# Side-chain changes in a nanobody against an Oscillospiraceae pathogenicity locus protein

The target is a pathogenicity locus protein from Oscillospiraceae: MPALTKAQRAMMSKNKDDLKLTALPGIGPRIGKYLNDVGFYRVGDLKGENAEDLYARNNVIRGFEDDPCFLYVFRMAIYFAEHDVQDPELLQWWRWRRPDEGPQGEKHTEE

The starting binder is a nanobody (VHH) of 121 residues: QVQLVESGGGMVQPGGSLRLSCAASGFQFELFRMSWVRRAPGKGPEWVSYITGLGGTTDYADSVKGRFTISRDNAKNTLYLQMNSLKPEDTALYYCARSTGGPTSGEFDIWGQGTQVTVSS

Predicted complex (target, then binder):
């Protein structure tokens, strides 16, 4: 393939940034609405965010500590937003659990 | 009504300190990333710092890193900027801004009126 121009590469990067948040694995309608309500509408809006902060703010809105899988989803989403090239294995939200955060490998239905 | 009101600006000699405050009302303050932005005479806006909703992450422009500290008190709905070791080039109108959706973290939907900081001998 011919090499992409600088303008073509910028357009491709902008297209990733313009993806709807619900296009990301683990972000369903409820979490998508939460992120919209706190000011994030597209993937690029998550750049510079803090996953622990997003999770804690979600818990404030819920009134209780939500499923910790959503913390892992927020870590993955911020990674996706902040990198032009992604390792496909890192698009699996359960890989974003740290060793001290409970049992590995349990998957949840998207909300 | 959504409102941001800055205060704490003034005139100070080089090397001095000021603490800016931003009182927020009309929205659930702790849910939003907040920023300080400044506009120096004859220049466009320059992002200074941001802080996430619960304070988990902060960041600063290189020109102020190590001298300025952003913080928030969510119980008082107030954003702060502690400015130390002030230089003449810090002279600007300082705005508090609520960060909002767009393609980057540099978009803001609500601004205050600004508070003037003047650093001169």
């Amino acid at each position: 393939m011919p090499a992409l121009t600088k303008a073509q590469r910028a357009m491709m990067s902008k297209n990733k940034d313009d993806l709807k948040l619900t296009a990301l694995p683990g972000i369903g309608p409820r979490i998508g609405k939460y992120l919209n309500d706190v000011g994030f509408y597209r993937v690029g809006d998550l750049k510079g965010e803090n996953a622990e902060d997003l999770y804690a703010r979600n818990n404030v809105i819920r009134g209780f500590e939500d499923d910790p899988c959503f913390l892992y989803v927020f870590r993955m989403a911020i990674y996706f937003a902040e990198h032009d090239v992604q390792d496909p294995e890192l698009l699996q939200w359960w890989r974003w659990r740290r060793p001290d955060e409970g049992p590995q490998g349990e998957k949840h239905t998207e909300e | 009504q959504v409102q941001l009101v800055e205060s704490g600006g003034g005139m100070v000699q080089p090397g001095g300190s000021l603490r800016l405050s931003c009182a927020a009302s009309g929205f659930q303050f702790e849910l939003f990333r907040m920023s300080w932005v400044r506009r120096a005479p004859g220049k466009g806006p320059e992002w200074v710092s941001y802080i996430t909703g619960l304070g988990g992450t902060t960041d600063y422009a290189d020109s102020v890193k190590g001298r300025f500290t952003i913080s928030r008190d969510n119980a008082k709905n107030t954003l702060y900027l502690q400015m130390n070791s002030l230089k003449p080039e810090d002279t600007a109108l300082y705005y508090c801004a609520r960060s909002t959706g767009g393609p980057t973290s540099g978009e803001f939907d609500i601004w205050g009126q600004g508070t003037q900081v003047t650093v001169s001998s």

The site runs from Asp37 to Ile61 of the target. Its loop residues include Gly39, Phe40, Tyr41 and the stretch from Lys47 to Asn50, while helices supply Val38, Asp45, Asp53, Ala56, Arg57, Val60 and Ile61. Of the nanobody's three binding loops, CDR1 rests against Val38, Phe40, Arg57 and Ile61, CDR2 gathers around Asn50 and Asp53, and CDR3 reaches Gly39 and Asp45.

All structures and binding effects described here are computed, and none has been measured. Each candidate is built on the incumbent, the best design so far, and compared with it. Residues are numbered sequentially along each chain, without an antibody numbering scheme.

1. What does F32Y do in CDR1? The binder's Phe32 rests against the target's Val38, and the change adds a hydroxyl to its ring. The candidate comes out behind in the prediction, so Phe32 stays. No reliable bound arrangement emerges, but a polar group may be hard to accommodate beside a nonpolar valine.

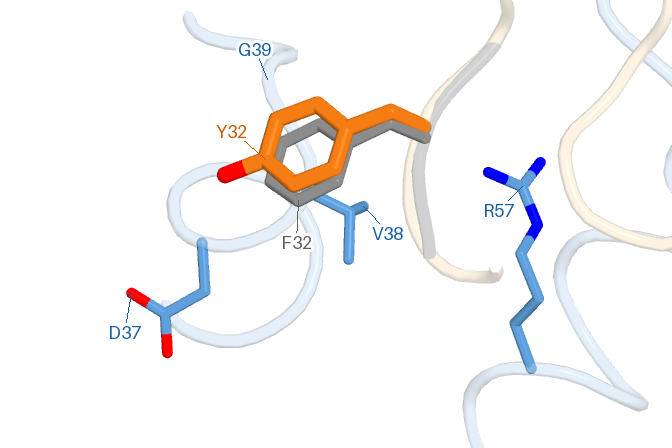
F32Y laid onto the incumbent's pose, with the old side chain in gray, the new one in orange and the target's Asp37, Val38, Gly39 and Arg57 in blue. Here and below, any dashes link polar atoms that lie close in one sampled model; only those that persist from model to model count as bonds in the text.

2. How does T57N fare in CDR2? The binder's Thr57 lies against the target's Asn50 and forms a hydrogen bond with it. Predicted binding is reduced, and the change is dropped. The new contacts are uncertain. Asparagine can also form hydrogen bonds, so the difficulty may lie in its longer reach or different shape.

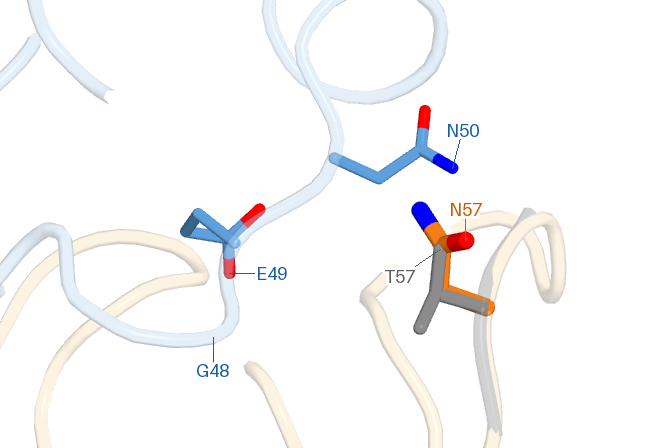
T57N laid onto the incumbent's pose, near the target's Gly48, Glu49 and Asn50.

3. Can serine stand in for threonine in T52S? Thr52 of CDR2 touches the target's Asp53 and hydrogen-bonds to it. This candidate is expected to be a weaker binder and is set aside. Its position on the target is unresolved. Serine keeps the hydroxyl, which suggests that threonine's methyl group helps to fill space or aim the bond.

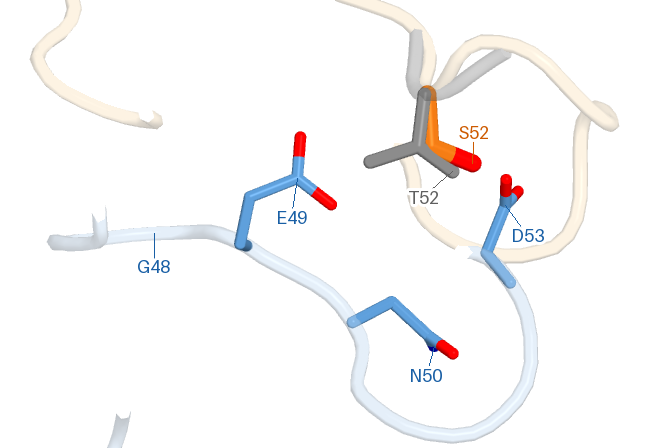
T52S laid onto the incumbent's pose, near the target's Glu49, Asn50 and Asp53.

4. What happens when G56R brings a positive charge to CDR2? The binder's Gly56 uses its backbone to hydrogen-bond with the target's Asn50 and Asp53. The prediction puts the candidate behind, and glycine remains. There is no dependable pose to inspect. Although arginine could in principle pair with aspartate, its bulk probably disturbs the close approach that those backbone bonds need.

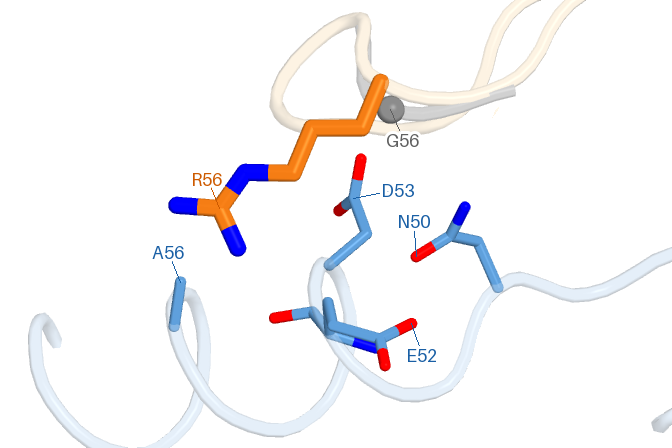
G56R laid onto the incumbent's pose, near the target's Asn50, Glu52, Asp53 and Ala56.

5. What comes of combining L31D+T100S? Leu31 in CDR1 nestles against the target's Arg57 and Ile61, with a backbone hydrogen bond to Arg57, while Thr100 in CDR3 only grazes Gly39 and Tyr41. Predicted binding is reduced, and neither change is kept. The complex cannot be modelled with confidence. Losing leucine's nonpolar contact is a plausible cause, but the effects of the two changes cannot be separated.

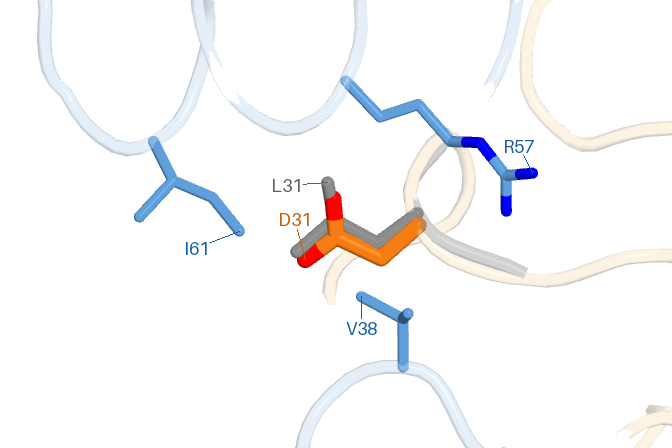
L31D laid onto the incumbent's pose, near the target's Val38, Arg57 and Ile61.

6. Does trading charge for hydrocarbon matter in E30L? Glu30 of CDR1 makes only glancing contact with the target's Arg57 and Val60. The candidate is expected to be a stronger binder and becomes the incumbent. Leu30 now sits against Val60. A nonpolar side chain likely suits this patch of helix better than a carboxylate that had formed no steady salt bridge with Arg57.

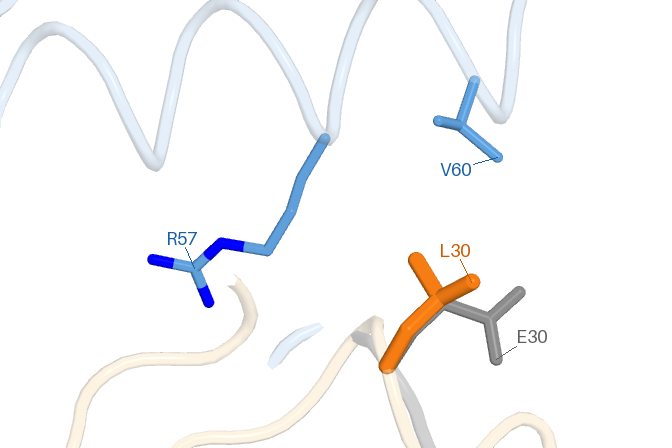
E30L beside the target's Arg57 and Val60.

7. What is the effect of trimming a side chain with T57A? The binder's Thr57 still touches the target's Asn50 and hydrogen-bonds to it. Predicted binding is essentially unchanged, and the incumbent keeps its threonine. Ala57 just brushes Gly48 and Asn50. The hydrogen bond therefore seems to contribute little, and the earlier T57N result more likely reflects a poor fit of asparagine than a need for threonine.

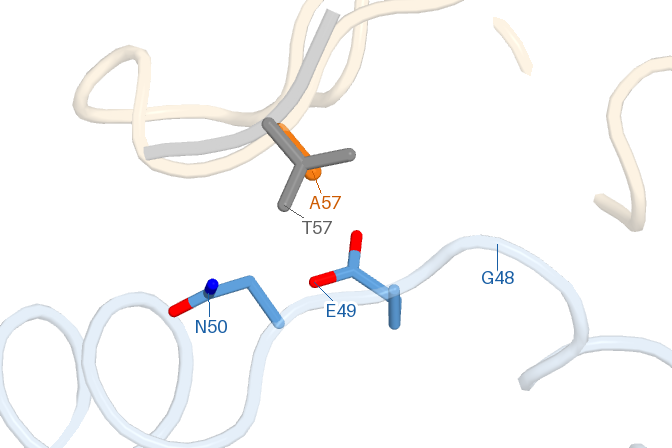
T57A beside the target's Gly48, Glu49 and Asn50.

8. How does the site respond to an isomer in L31I? The binder's Leu31 contacts the target's Arg57 and Ile61, and its backbone bonds to Arg57. The candidate comes out far behind in the prediction, so leucine stays. No trustworthy placement is found. Since both residues are nonpolar and equal in size, shape is the likely issue: isoleucine branches closer to the backbone and may crowd it.

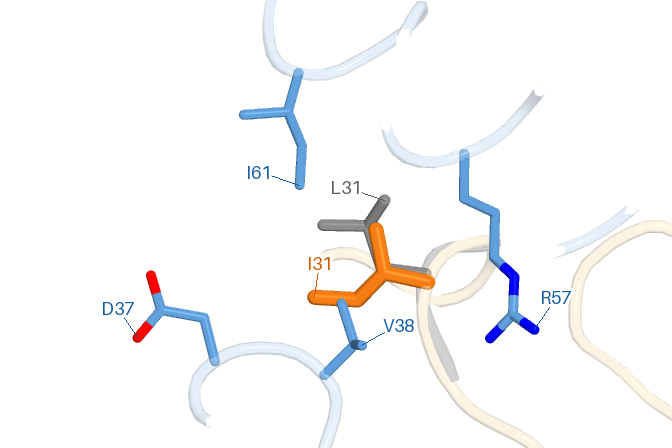
L31I laid onto the incumbent's pose, near the target's Val38, Arg57 and Ile61.

9. What follows when Y50Q replaces a ring with an amide? Tyr50 in CDR2 lies against the target's Gly48 and hydrogen-bonds to its backbone. A much weaker binder is expected, and the change is discarded. The glutamine's contacts cannot be assigned. A rigid ring may cover the exposed backbone at a glycine in a way that a slender, flexible side chain cannot.

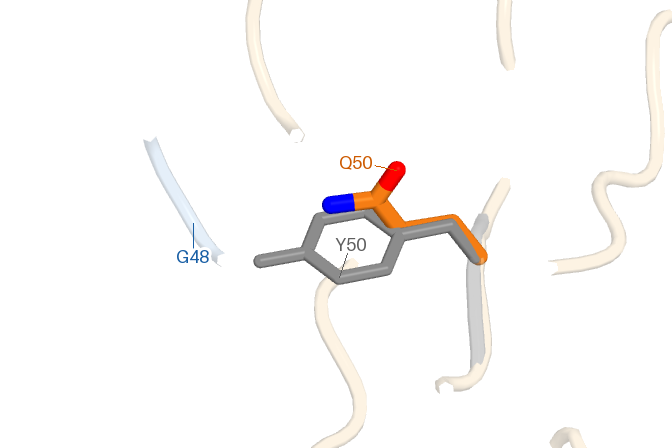
Y50Q laid onto the incumbent's pose, near the target's Gly48.

10. How does F32Y behave with Leu30 in place? The binder's Phe32 still leans on the target's Val38. Predicted binding is sharply reduced against this incumbent, which keeps phenylalanine. Again the bound arrangement is uncertain. Seeing the same direction in two backgrounds supports the idea that this spot has no room or no partner for a hydroxyl.

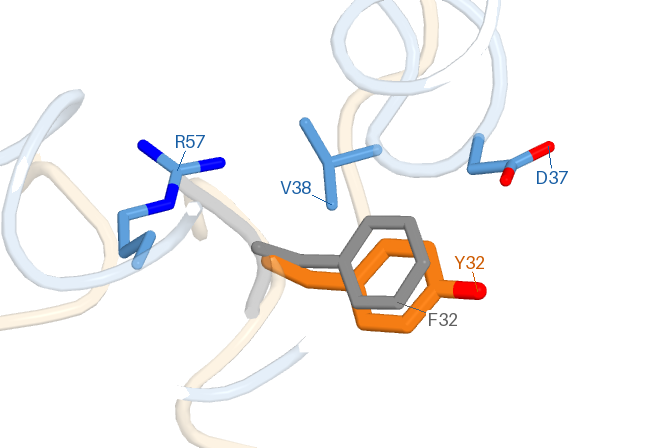
F32Y beside the target's Asp37, Val38 and Arg57.

11. What does an acidic residue do in CDR3, as in P103D? The binder's Pro103 has only marginal contact with the target's Lys47. The candidate falls far behind in the prediction and is not kept. It yields no convincing pose. Proline may hold the loop in shape, and aspartate might also be repelled by the target's nearby Asp45, whatever attraction Lys47 offers.

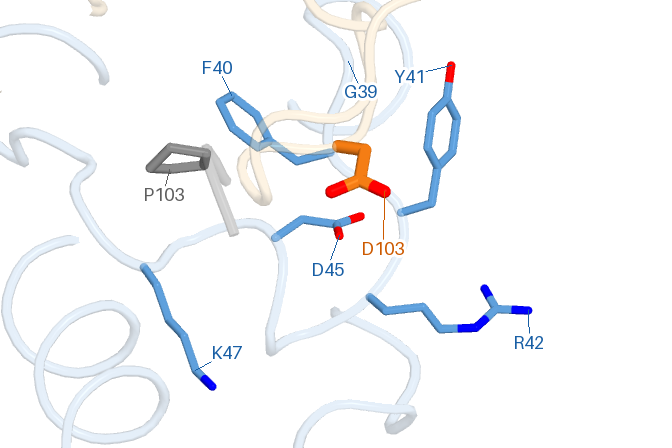
P103D laid onto the incumbent's pose, near the target's Tyr41, Arg42, Asp45 and Lys47.

12. Does an extra methyl group register in S99T? Ser99 of CDR3 has no consistent contact with the target. Predicted binding is improved, and the change joins E30L in the incumbent. Thr99 makes no consistent contact either, but other residues shift. The binder's Arg33 gains a hydrogen bond to the backbone of the target's Gly39 and gives up its salt bridge with Glu49, while the binder's Thr57 no longer presses against Asn50. The benefit is probably indirect, perhaps through the way the loops settle against one another.

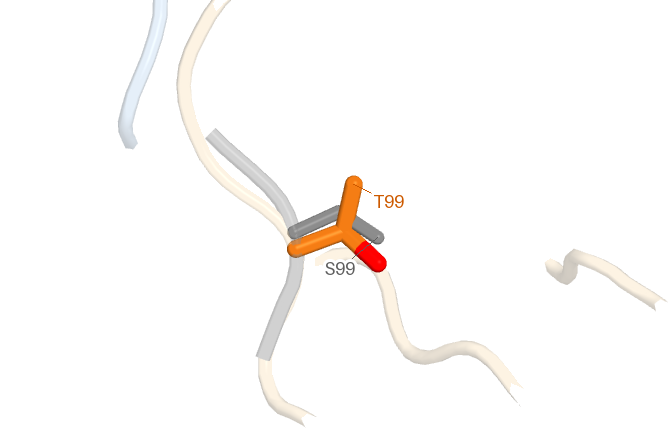
S99T, with no target residue close enough to be drawn.

13. Where does R33H leave the design? Arg33 of CDR1 now bonds to the backbone of the target's Gly39 and lies against Phe40. The candidate is expected to be a far weaker binder, so arginine is retained. The modelling does not settle on a complex. Histidine is shorter and usually uncharged, and it probably cannot match arginine's reach or its attraction to this acidic neighborhood.

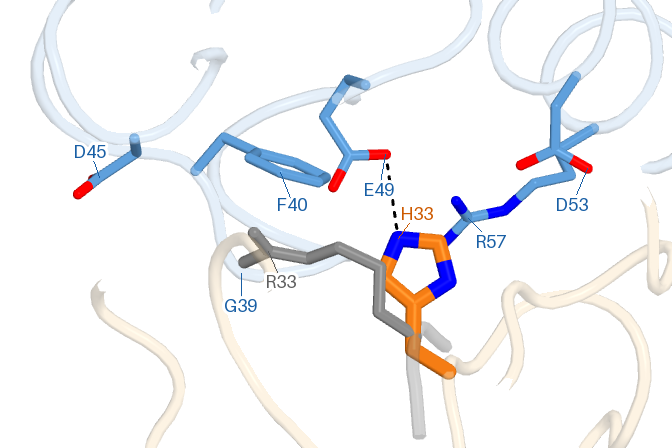
R33H among the target's Gly39, Phe40, Asp45, Glu49 and Asp53.

14. What about Q28M, earlier in CDR1? The binder's Gln28 makes no lasting contact with the target. Predicted binding is greatly reduced, and glutamine stays. The candidate cannot be placed reliably, and the contacts do not explain this result.

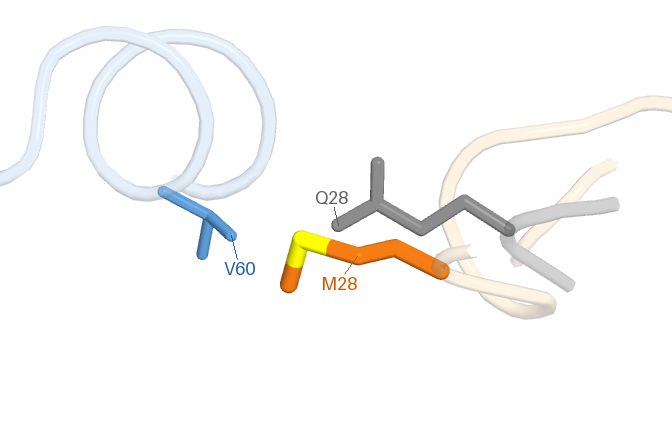
Q28M with the target's Val60.

15. How does T100V+F108Y play out in CDR3? In the incumbent, the binder's Thr100 hydrogen-bonds to the target's Tyr41 and to the backbone of Gly39, while Phe108 has no regular partner on the target. The candidate comes out far ahead in the prediction, and both changes are carried forward. Val100 fits against Gly39 and Tyr41, and Tyr108 still has no regular partner. Valine has nearly the shape of threonine and may suit the neighboring ring while costing less to remove from water. Neither change is tested alone, however, so an indirect contribution from Tyr108 remains possible.

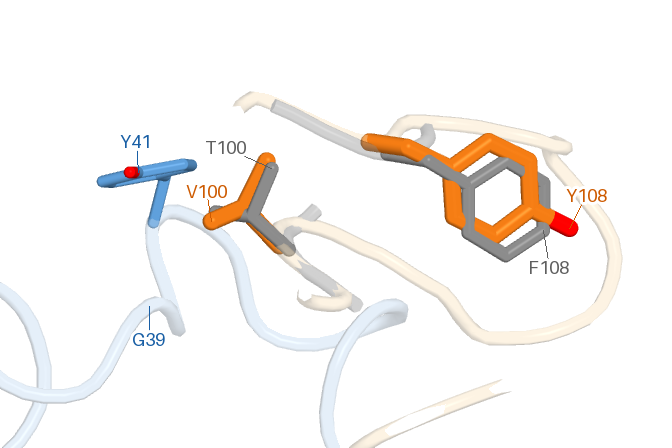
T100V+F108Y with the target's Gly39 and Tyr41.

16. What does glycine do in place of the ring in F32G? The binder's Phe32 continues to cover the target's Val38. The prediction places this candidate far behind, leaving the incumbent as it is. No clear binding geometry emerges. Glycine removes the nonpolar surface and may loosen CDR1. Taken with the tyrosine results, this suggests a snug spot matched to phenylalanine.

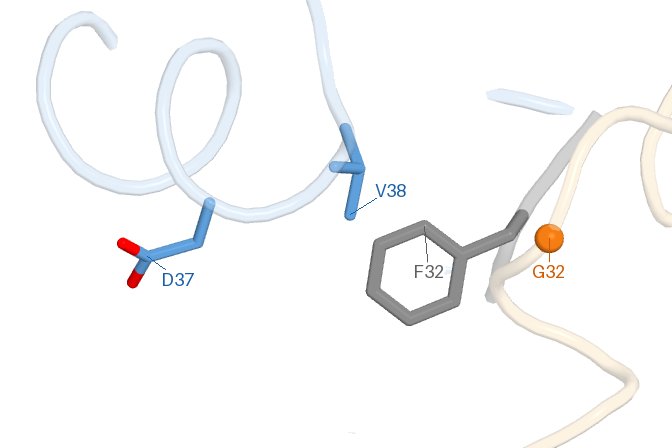
F32G beside the target's Asp37 and Val38.

17. How does constraining the backbone with T99P affect the design? The binder's Thr99 has no stable contact with the target. A much weaker binder is expected, and threonine is kept. Pro99 also lacks stable contacts, but the interface rearranges. The binder's Arg33 trades its bond to Gly39 for one to the backbone of Asp45 and a salt bridge with Glu49. The binder's Tyr50 comes to rest on Gly48, and Val100 loses its contacts with Gly39 and Tyr41. Proline probably reshapes CDR3, and the contacts gained seem not to repay those lost around Gly39.

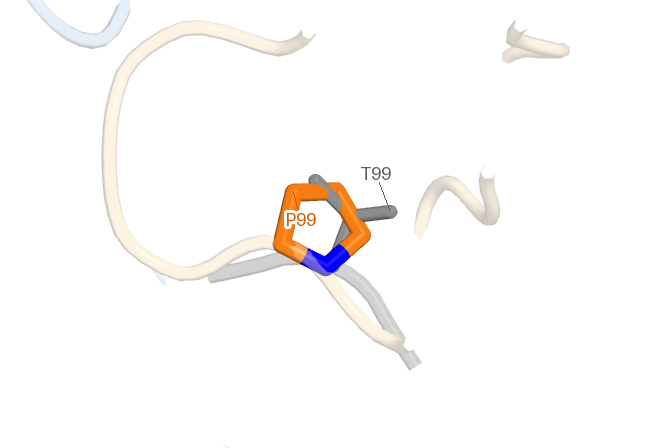
T99P, with no target residue near enough to appear.

18. What results from adding a charged side chain with G101E? Gly101 of CDR3 forms a backbone-to-backbone hydrogen bond with the target's Gly39. Predicted binding is steeply reduced, so glycine stays. The new contacts are unresolved. Glutamate may crowd the two backbones apart, and it would bring negative charge toward the target's Asp45 and Glu49.

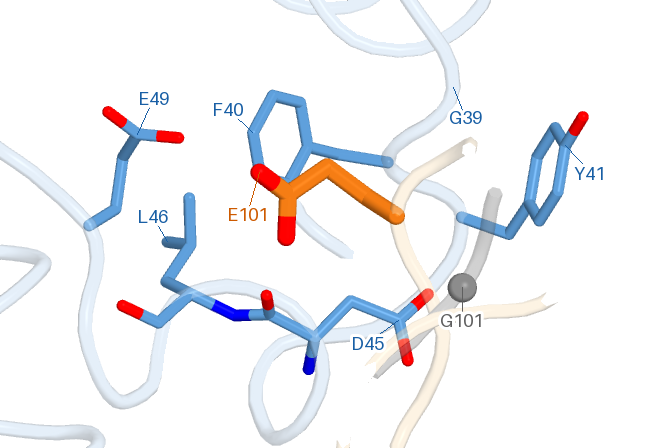
G101E laid onto the incumbent's pose, near the target's Gly39, Phe40, Asp45 and Glu49.

The best design of the series carries E30L+S99T+T100V+F108Y: QVQLVESGGGMVQPGGSLRLSCAASGFQFLLFRMSWVRRAPGKGPEWVSYITGLGGTTDYADSVKGRFTISRDNAKNTLYLQMNSLKPEDTALYYCARTVGGPTSGEYDIWGQGTQVTVSS

It is expected to be a far stronger binder than the starting nanobody, and its interface is predicted with confidence.

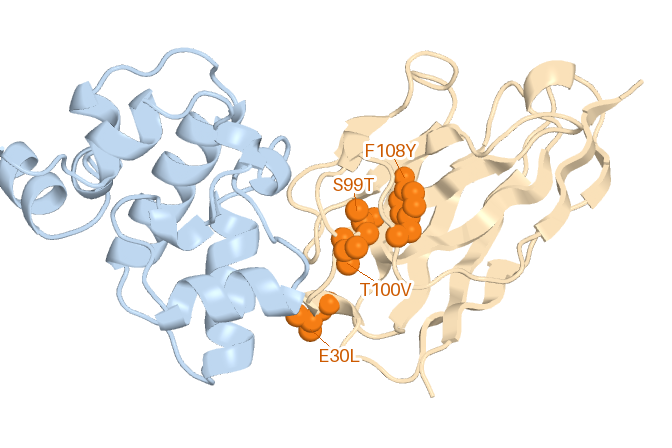
The whole final complex, with the target in pale blue, the binder in pale orange and the side chains that differ from the start as orange spheres.

Against this target, the predictions favor a CDR1 with well-fitted nonpolar side chains: Leu30 on the target's Val60, Leu31 on Arg57 and Ile61, and Phe32 on Val38. Beside them, the binder's long Arg33 lies against Phe40 and reaches the backbone of Gly39, an arrangement seen in the highest-ranked designs in place of the salt bridge with Glu49.

In CDR2, they favor a compact set of hydrogen bonds around the target's Asp53, made by the side chain of Thr52 and the backbones of Leu54, Gly55 and Gly56, with Leu54 also covering Ala56 and Arg57. Binder position 57 accepts threonine or alanine. Tyrosine is preferred to glutamine at binder position 50, although it is not among the final design's steady contacts.

In CDR3, the favored design has threonine at 99 and, together with Tyr108, a valine at 100 against the target's Gly39 and Tyr41. Gly101 and Gly102 bond through their backbones to Gly39 and Asp45 respectively, followed by Pro103. The binder's Glu107 sits near the like-charged Asp45, a possible liability that no candidate tests.

The predictions argue against large charged residues in place of the binder's Gly56 or Gly101, aspartate at 103, proline at 99, histidine at 33, asparagine at 57 and, for unclear reasons, methionine at 28. They also disfavor removing the ring at 32, and even close relatives of Leu31, Phe32 and Thr52, where exact shape appears to matter as much as chemical class.